# A nanobody against a CRM domain-containing protein, side chain by side chain

The starting design was a 120-residue nanobody that met its target, a CRM domain-containing protein, with all three CDR loops and part of its framework. All structures and binding effects described here were computed, and none was measured.

Target sequence: MTSKERAYLKSLASNIEPSFQVGKSSLTPEVTAAIAEAFNTKEIVKIAVLKNCFDDPKEIASMVAERTHSQVVQVIGRKIVLYKENKDKSRKNGSSAAEKQAGK

Starting nanobody: QVQLVESGGGMVQPGGSLRLSCAASGFPIYYATMSWVRRAPGKGPEWVSSIRRFSGRTLYADSVKGRFTISRDNAKNTLYLQMNSLKPEDTALYYCAKNSVINVRRYEDWGQGTQVTVSS

Predicted starting complex, target first:
């Protein structure tokens, strides 16, 4: 990922609410699996590291990115932004979503 | 303000070729996952092909694999669909669409479409 690509993703992510939290138990297998599952429909995931988590957000970001095969876009304060290209080729015959949009 | 304007449609005989263009404005096309979606008479929308942001990885519906080629020209900010070996069932209104980053199966923006008619 180039510096320009990272900067663009940072800009997009500024308008995205965190959809996962990492708290007292830190990064668990259950949270990791949930994040991996989210990448089936999303390309950007934002994580909030709560103040009751005593692990370093930068270390959490590195670990979750490795485990989910995603890339760290940004770590600012206690927020982590991950990116993963969606690879689902055969299940993307998106007729229902396209049907809603085509009805303009 | 995002705008997508399709062109290059027309009437062709079976076995013919057409190249569709989609002029994008308001965003750099390199940074967006882009799709072609078509609407045949009496049918709902059908996804045809996509090109991924950055990597430019291409994806195709089984019905068009080997016949259609999606591409982009980042300098001209334009998306293309090269359609070869056209069949009557390819007759449709073809739309250029910008995929959502939040839900890759949704489209944030699209144009008014360009008509492709394949008949003898």
């Amino acid at each position: 990922m180039t510096s320009k690509e990272r900067a663009y993703l940072k800009s997009l992510a500024s308008n995205i609410e965190p959809s996962f939290q990492v708290g007292k138990s830190s990064l668990t297998p259950e949270v990791t699996a949930a994040i991996a599952e989210a990448f089936n429909t999303k390309e950007i995931v934002k994580i909030a590291v709560l103040k009751n988590c005593f692990d370093d957000p930068k270390e959490i970001a590195s670990m979750v990115a490795e485990r989910t095969h995603s890339q760290v876009v940004q770590v600012i304060g206690r927020k982590i932004v991950l990116y993963k290209e969606n690879k689902d080729k055969s299940r993307k015959n998106g007729s229902s979503a396209a049907e809603k949009q085509a009805g303009k | 303000q995002v705008q997508l304007v399709e062109s290059g449609g027309g009437m062709v005989q079976p076995g013919g070729s057409l190249r569709l263009s989609c002029a994008a404005s308001g965003f750099p096309i390199y940074y967006a996952t882009m799709s072609w979606v078509r609407r045949a008479p009496g049918k709902g929308p059908e996804w045809v092909s996509s090109i991924r942001r950055f990597s430019g990885r291409t994806l195709y519906a089984d019905s068009v694999k080997g016949r259609f080629t999606i591409s982009r020209d980042n300098a001209k900010n334009t998306l293309y669909l090269q359609m070869n070996s056209l069949k009557p069932e390819d007759t449709a209104l073809y739309y250029c669409a910008k995929n959502s980053v939040i839900n890759v199966r949704r489209y944030e923006d699209w144009g008014q479409g360009t008509q492709v008619t394949v008949s003898s």

Numbering runs sequentially along each chain, without an antibody scheme, and every mutation belongs to the binder. CDR1 lay against the target helix carrying E5 and Y8, while CDR2 reached from that helix to the target's acidic E43 and E85. CDR3 formed backbone hydrogen bonds with target T41 and E43, and the framework rested against the target's C-terminal tail.

## CDR3 along the target's backbone

The first design, V101I, was predicted to bind better than the starting nanobody. In CDR3, valine had touched target I44 and made a backbone hydrogen bond with E43. Isoleucine kept both contacts and added packing against target L12 and E43, suggesting that its extra carbon filled spare room on a largely hydrophobic surface. This became the incumbent, the best design so far and the base for further mutations.

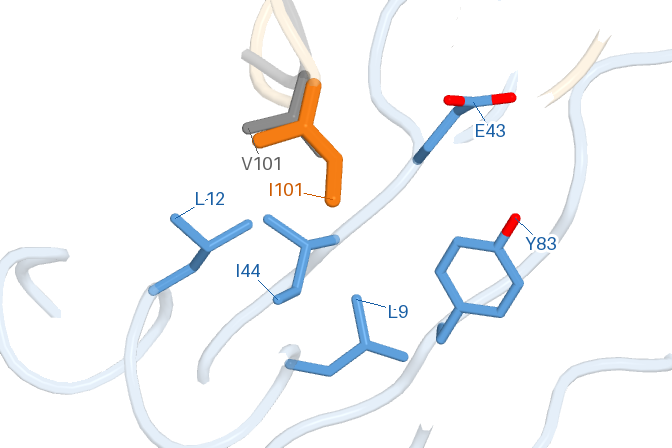
V101I beside target L12, E43 and I44, with the old side chain in gray, the new one in orange and target residues in blue. In every panel, a dashed line is a polar contact in that particular model; some don't hold up in repeat predictions, and the text doesn't count them.

The binder bearing I101V+R105G underperformed the incumbent in the prediction. Valine still reached target L12 and I44 but no longer packed against E43, while glycine traded the arginine's packing on target N93 for glancing contacts. The reversal at 101 probably contributed, though the cost of R105G could not be separated out.

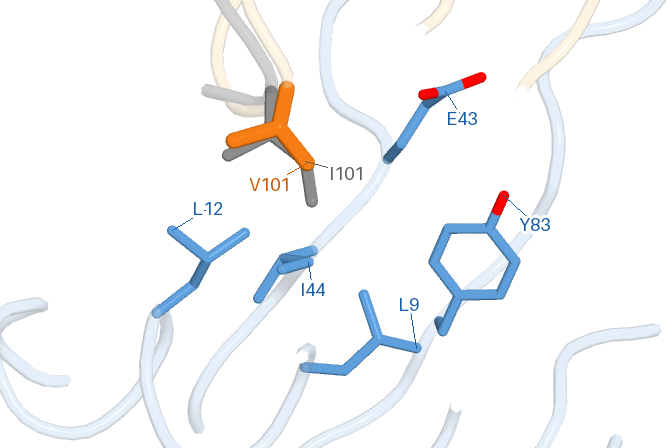
I101V among target L9, L12, E43, I44 and Y83.

Predicted affinity was unaltered by N103D. Asparagine and aspartate both merely grazed target T41, so the new charge in CDR3 apparently had little to interact with. The incumbent stayed.

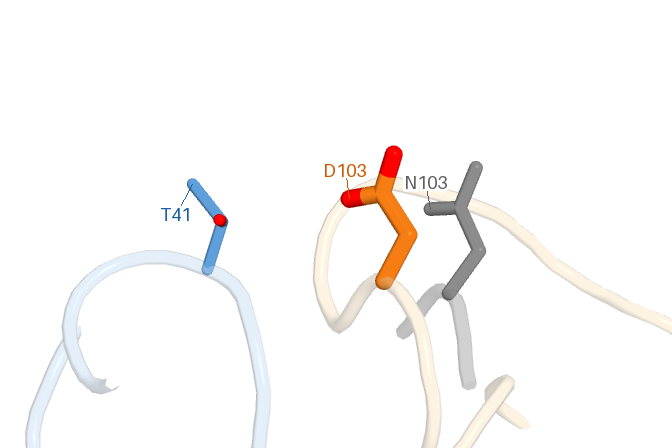
N103D next to target T41.

## CDR1 and the N-terminal helix

Against the incumbent, Y30L+Y31I was computed to be weaker. Binder Y30 had hydrogen-bonded to target E5, whereas leucine only brushed target Y8. Isoleucine at 31 preserved the tyrosine's contact with Y8. CDR2 changed too, with binder F54 losing target Y83 and binder S55 losing its hydrogen bond to target E85, so the penalty may have arisen partly outside CDR1.

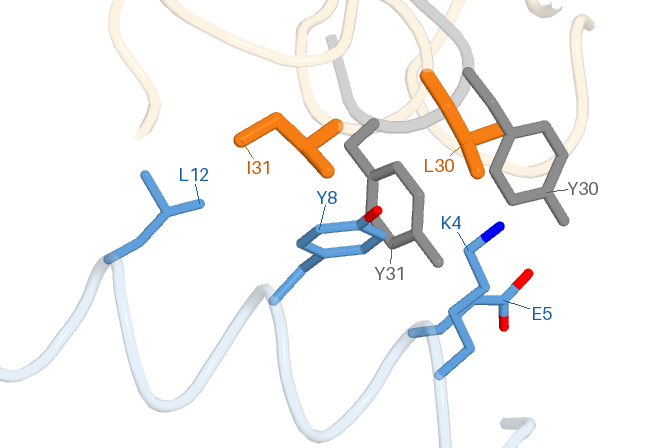
Y30L+Y31I facing target K4, E5, Y8 and L12.

In silico, Y31F left affinity about where it was. Phenylalanine lay against target Y8 as tyrosine had, which suggested that the hydroxyl added little. The mutation was not carried forward.

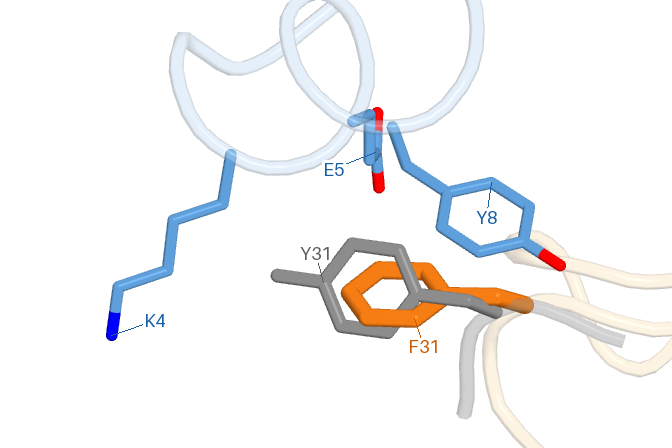
Y31F with target K4, E5 and Y8.

## Charge in CDR3, size in CDR1

Following N99E+N103D, the target was expected to be bound better than by the incumbent. Binder N99 had lacked a steady partner, but glutamate formed a salt bridge with target K89, despite lying near the like-charged target E43. Position 103 still only skimmed target T41. Since N103D alone had been neutral, N99E was the likely source of the gain. Both mutations entered the new incumbent.

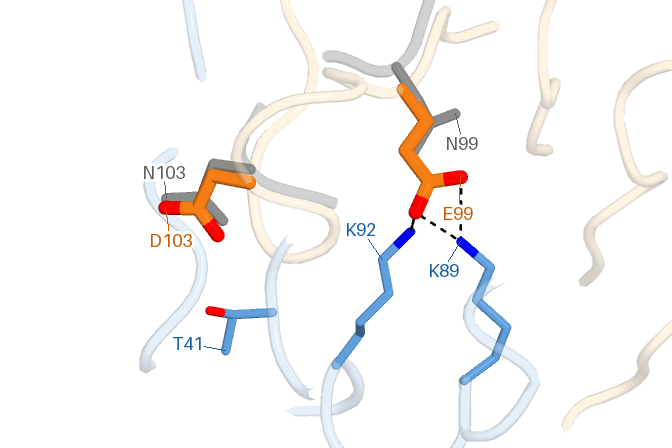
N99E+N103D with target T41, K89 and K92.

The Y30L+Y31A variant was modelled to be about as good a binder as the incumbent, which stayed in place. Leucine again gave up the hydrogen bond to target E5, but alanine maintained contact with target Y8, and binder P28 joined it there. The two tyrosines were thus dispensable in this setting. Alanine may have fitted more easily than branched isoleucine, although those two designs also differed in CDR3.

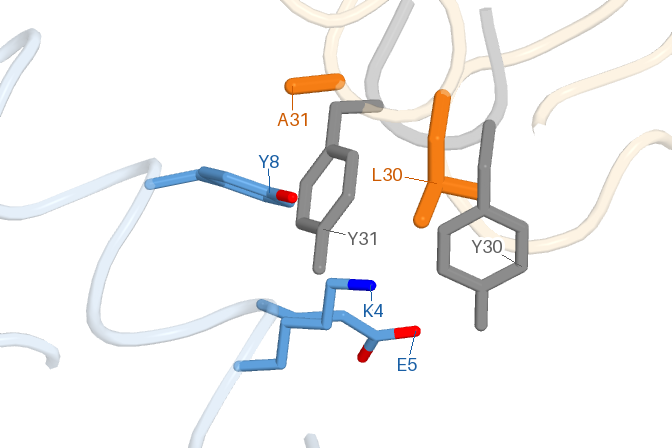
Y30L+Y31A alongside target K4, E5 and Y8.

## CDR2 and the surrounding loops

The binder bearing R52S was predicted to outperform the incumbent. This CDR2 arginine had made a salt bridge with target E85 and hydrogen bonds to the backbone of N86 and K87, but it also sat near the target's positive K89. Serine held E85 through a hydrogen bond instead. Binder S55 regained its own bond to E85, and binder W47 and S50 picked up contacts with target N93 and K92, respectively. A small, neutral residue plausibly eased crowding and repulsion, and R52S was kept.

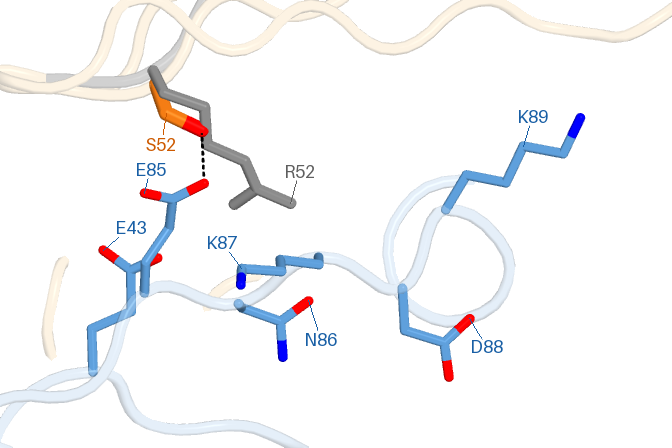
R52S near target E43 and the stretch from E85 to K89.

Computed affinity was severely compromised by R53P+I102L. Binder R53 had formed a salt bridge with target E43 and leaned on Y83. Proline lost the bridge and scarcely reached Y83, and the nanobody shifted on the target. In CDR3, leucine kept the contact with target I16 but lost a backbone hydrogen bond to K42. Losing the arginine was a plausible cause, though either mutation could have contributed.

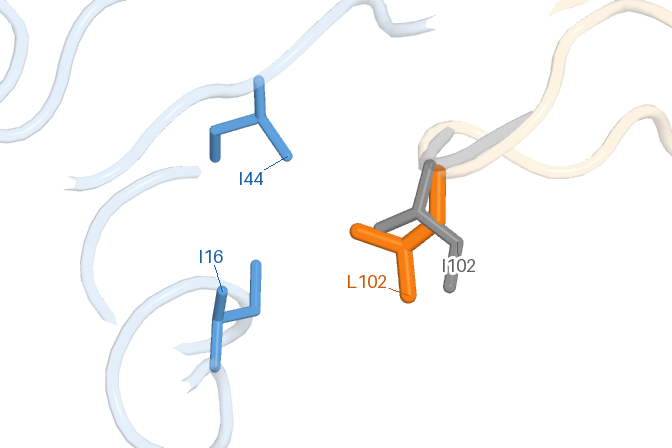
I102L beside target I16 and I44.

Tried against this newer incumbent, Y31F again came out equivalent in the prediction. Either ring rested on target Y8, with no change in contacts elsewhere, and tyrosine was retained.

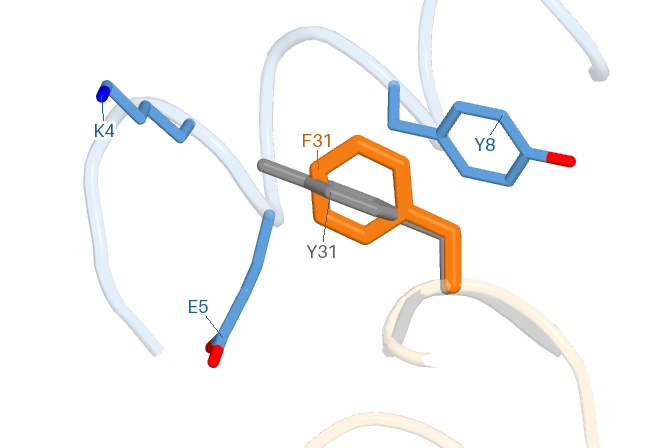
Y31F against target K4, E5 and Y8.

In silico, V104H lowered affinity. Histidine preserved this CDR3 position's backbone bond with target T41, added a hydrogen bond to the backbone of N40 and reached R91. However, valine's packing against target E43 disappeared, as did the bond between binder S52 and target E85. The larger, more polar ring seemed to disturb more than its new contacts repaid.

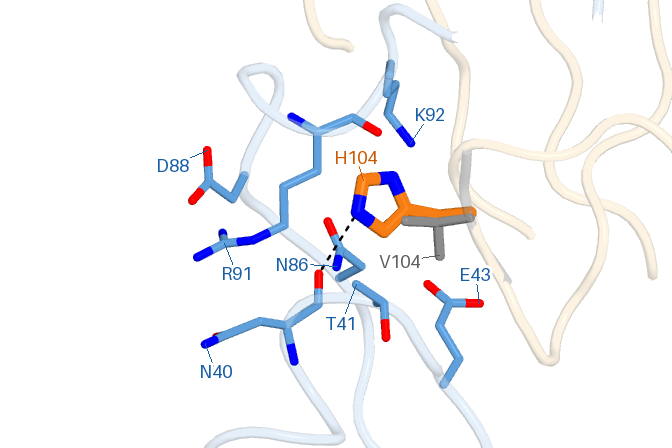
V104H amid target N40, T41, E43, N86 and R91.

## Salt bridges and packing across the interface

Following R53W, the target was expected to be bound far more weakly than by the incumbent. Tryptophan could not replace arginine's salt bridge to target E43, and its bulk may have been hard to accommodate beside Y83. The nanobody could not be placed reliably, so this explanation rested on the old contacts alone.

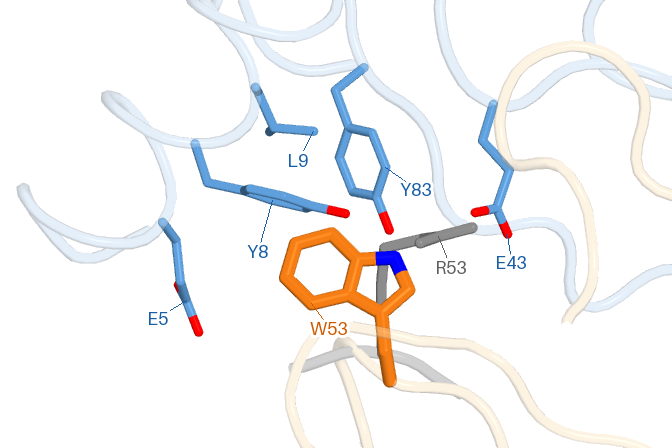
R53W with target E5, Y8, L9, E43 and Y83.

The E99S variant was predicted to be a worse binder than the incumbent. By this stage binder E99 paired with target K92, and serine found no lasting partner. Binder S50 and L59 also lost their hold on K92, and binder D62 lost a salt bridge to target K89. Together with the earlier asparagine, this suggested that a negative charge at 99 helped secure the target's lysine-rich segment.

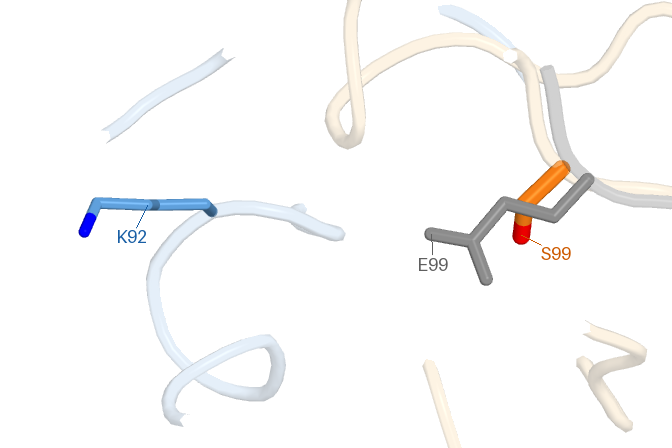
E99S opposite target K92.

The binder bearing F54Y fell short of the incumbent in the model. Both rings packed against target E5, L9 and Y83, and tyrosine added a hydrogen bond to the E5 backbone. Binder S50 lost contact with target K92, but the contacts did not clearly explain the decline. One possibility was the cost of burying a hydroxyl in a partly hydrophobic site.

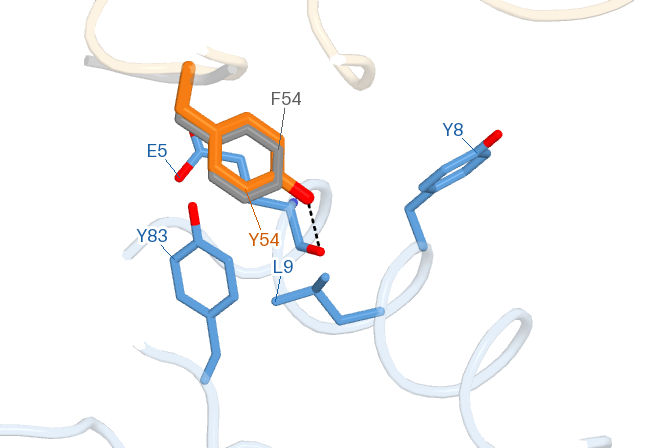
F54Y among target E5, Y8, L9 and Y83.

Predicted affinity dropped sharply with R53G+E108D. Glycine removed the side chain that had engaged target E43 and Y83, whereas binder E108 in CDR3 had no stable target contact to lose. No dependable bound arrangement emerged. Position 53 was the likelier cause, although this pair did not isolate it.

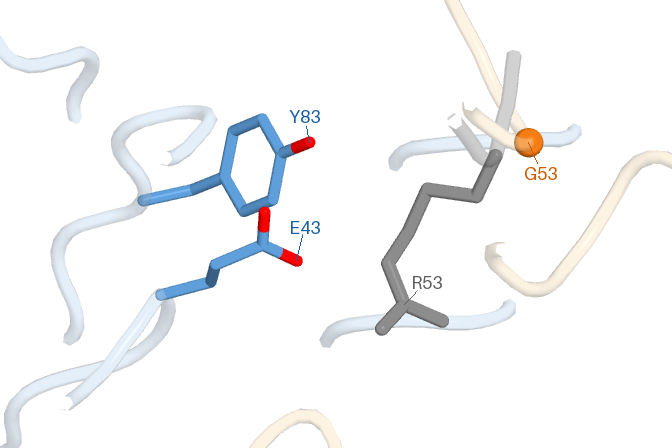
R53G beside target E43 and Y83.

Compared with the incumbent, R53K+R57K was computed to be far weaker. Lysine at 53 still bridged to target E43 but lost Y83, while lysine at 57 lost the salt bridge to target E85 and remained near the positive K87. The nanobody also moved. Preserving charge was evidently insufficient, perhaps because one or both sites needed arginine's reach and flat, hydrogen-bonding tip.

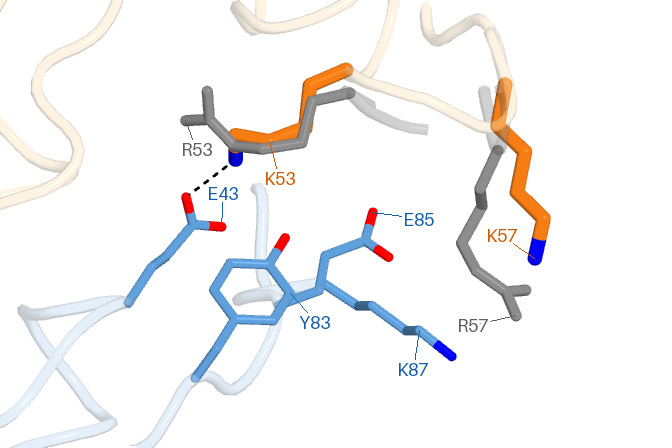
R53K+R57K facing target E43, Y83, E85 and K87.

In silico, S52R+I102V reduced affinity. Valine at 102 retained isoleucine's contacts with target I16 and K42. Arginine at 52 made salt bridges with target E85 and D88 but approached the positive R91, and binder W47, S50 and S55 each lost a contact. This fitted the earlier preference for serine, though I102V may have shared the cost.

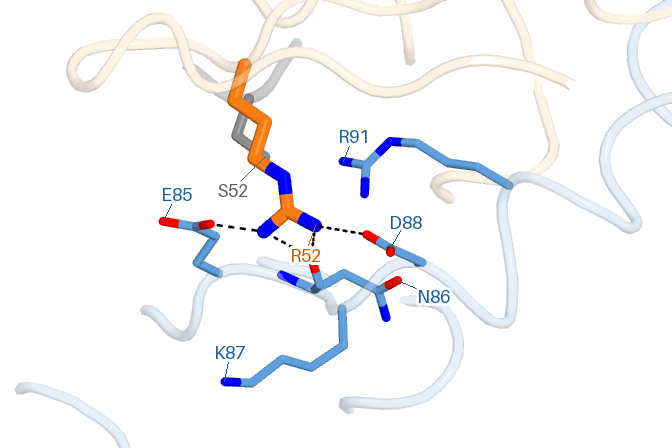
S52R with target E85, N86, K87, D88 and R91.

Following Y30H, the target was expected to be bound about as well as by the incumbent. Histidine gave up tyrosine's hydrogen bond and packing with target E5 and found no steady replacement, another sign that this CDR1 contact mattered little. The incumbent remained.

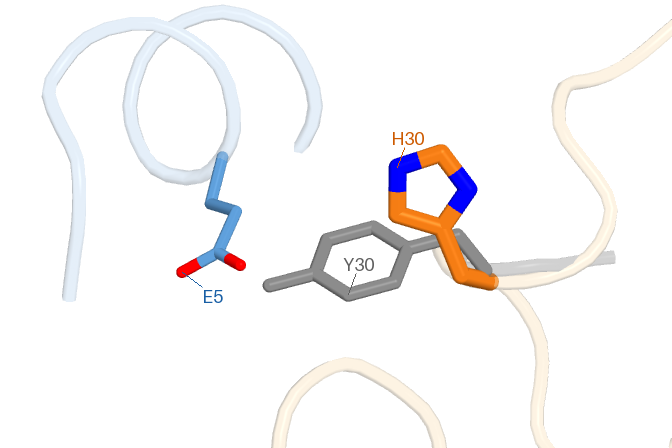
Y30H near target E5.

## What this target wants from a binder

The best design overall carried R52S+N99E+V101I+N103D. It was predicted to bind far better than the start, with a confidently modelled interface.

Final nanobody: QVQLVESGGGMVQPGGSLRLSCAASGFPIYYATMSWVRRAPGKGPEWVSSISRFSGRTLYADSVKGRFTISRDNAKNTLYLQMNSLKPEDTALYYCAKESIIDVRRYEDWGQGTQVTVSS

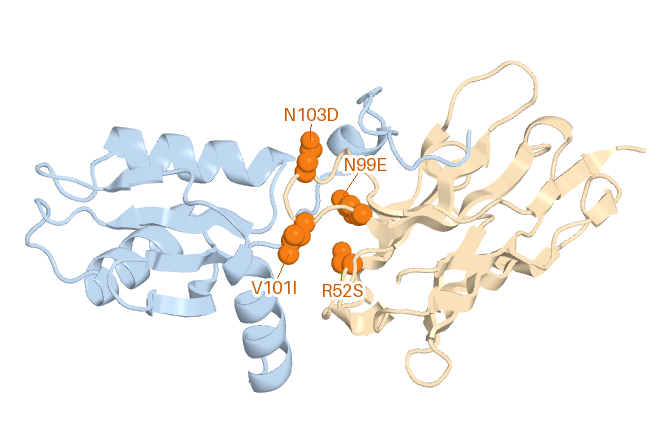
The whole final complex, with the target in pale blue, the binder in pale orange and side chains that differ from the start as orange spheres.

The predictions favored an interface carried by CDR2 and CDR3. In CDR2, that meant arginine at 53 against target E43 and Y83, since every design that replaced it fared far worse. They also favored a small polar serine at 52 beside target E85 and phenylalanine at 54 against target L9 and Y83. Arginine at 57 looked worth keeping, though it was never changed alone.

In CDR3, the predictions favored glutamate at 99 facing the target's lysines, isoleucine at 101 against target L12 and I44, and compact valine at 104. Binder positions 30, 31 and 103 were more forgiving, although Y30L+Y31I showed that CDR1 had limits.

On this computed evidence, the changes to avoid were arginine at 52, a hydroxyl on the ring at 54, loss of the charge at 99, histidine at 104 and lysines in place of both R53 and R57. An extra hydrogen bond or salt bridge did not by itself raise predicted affinity when other contacts were lost along the way.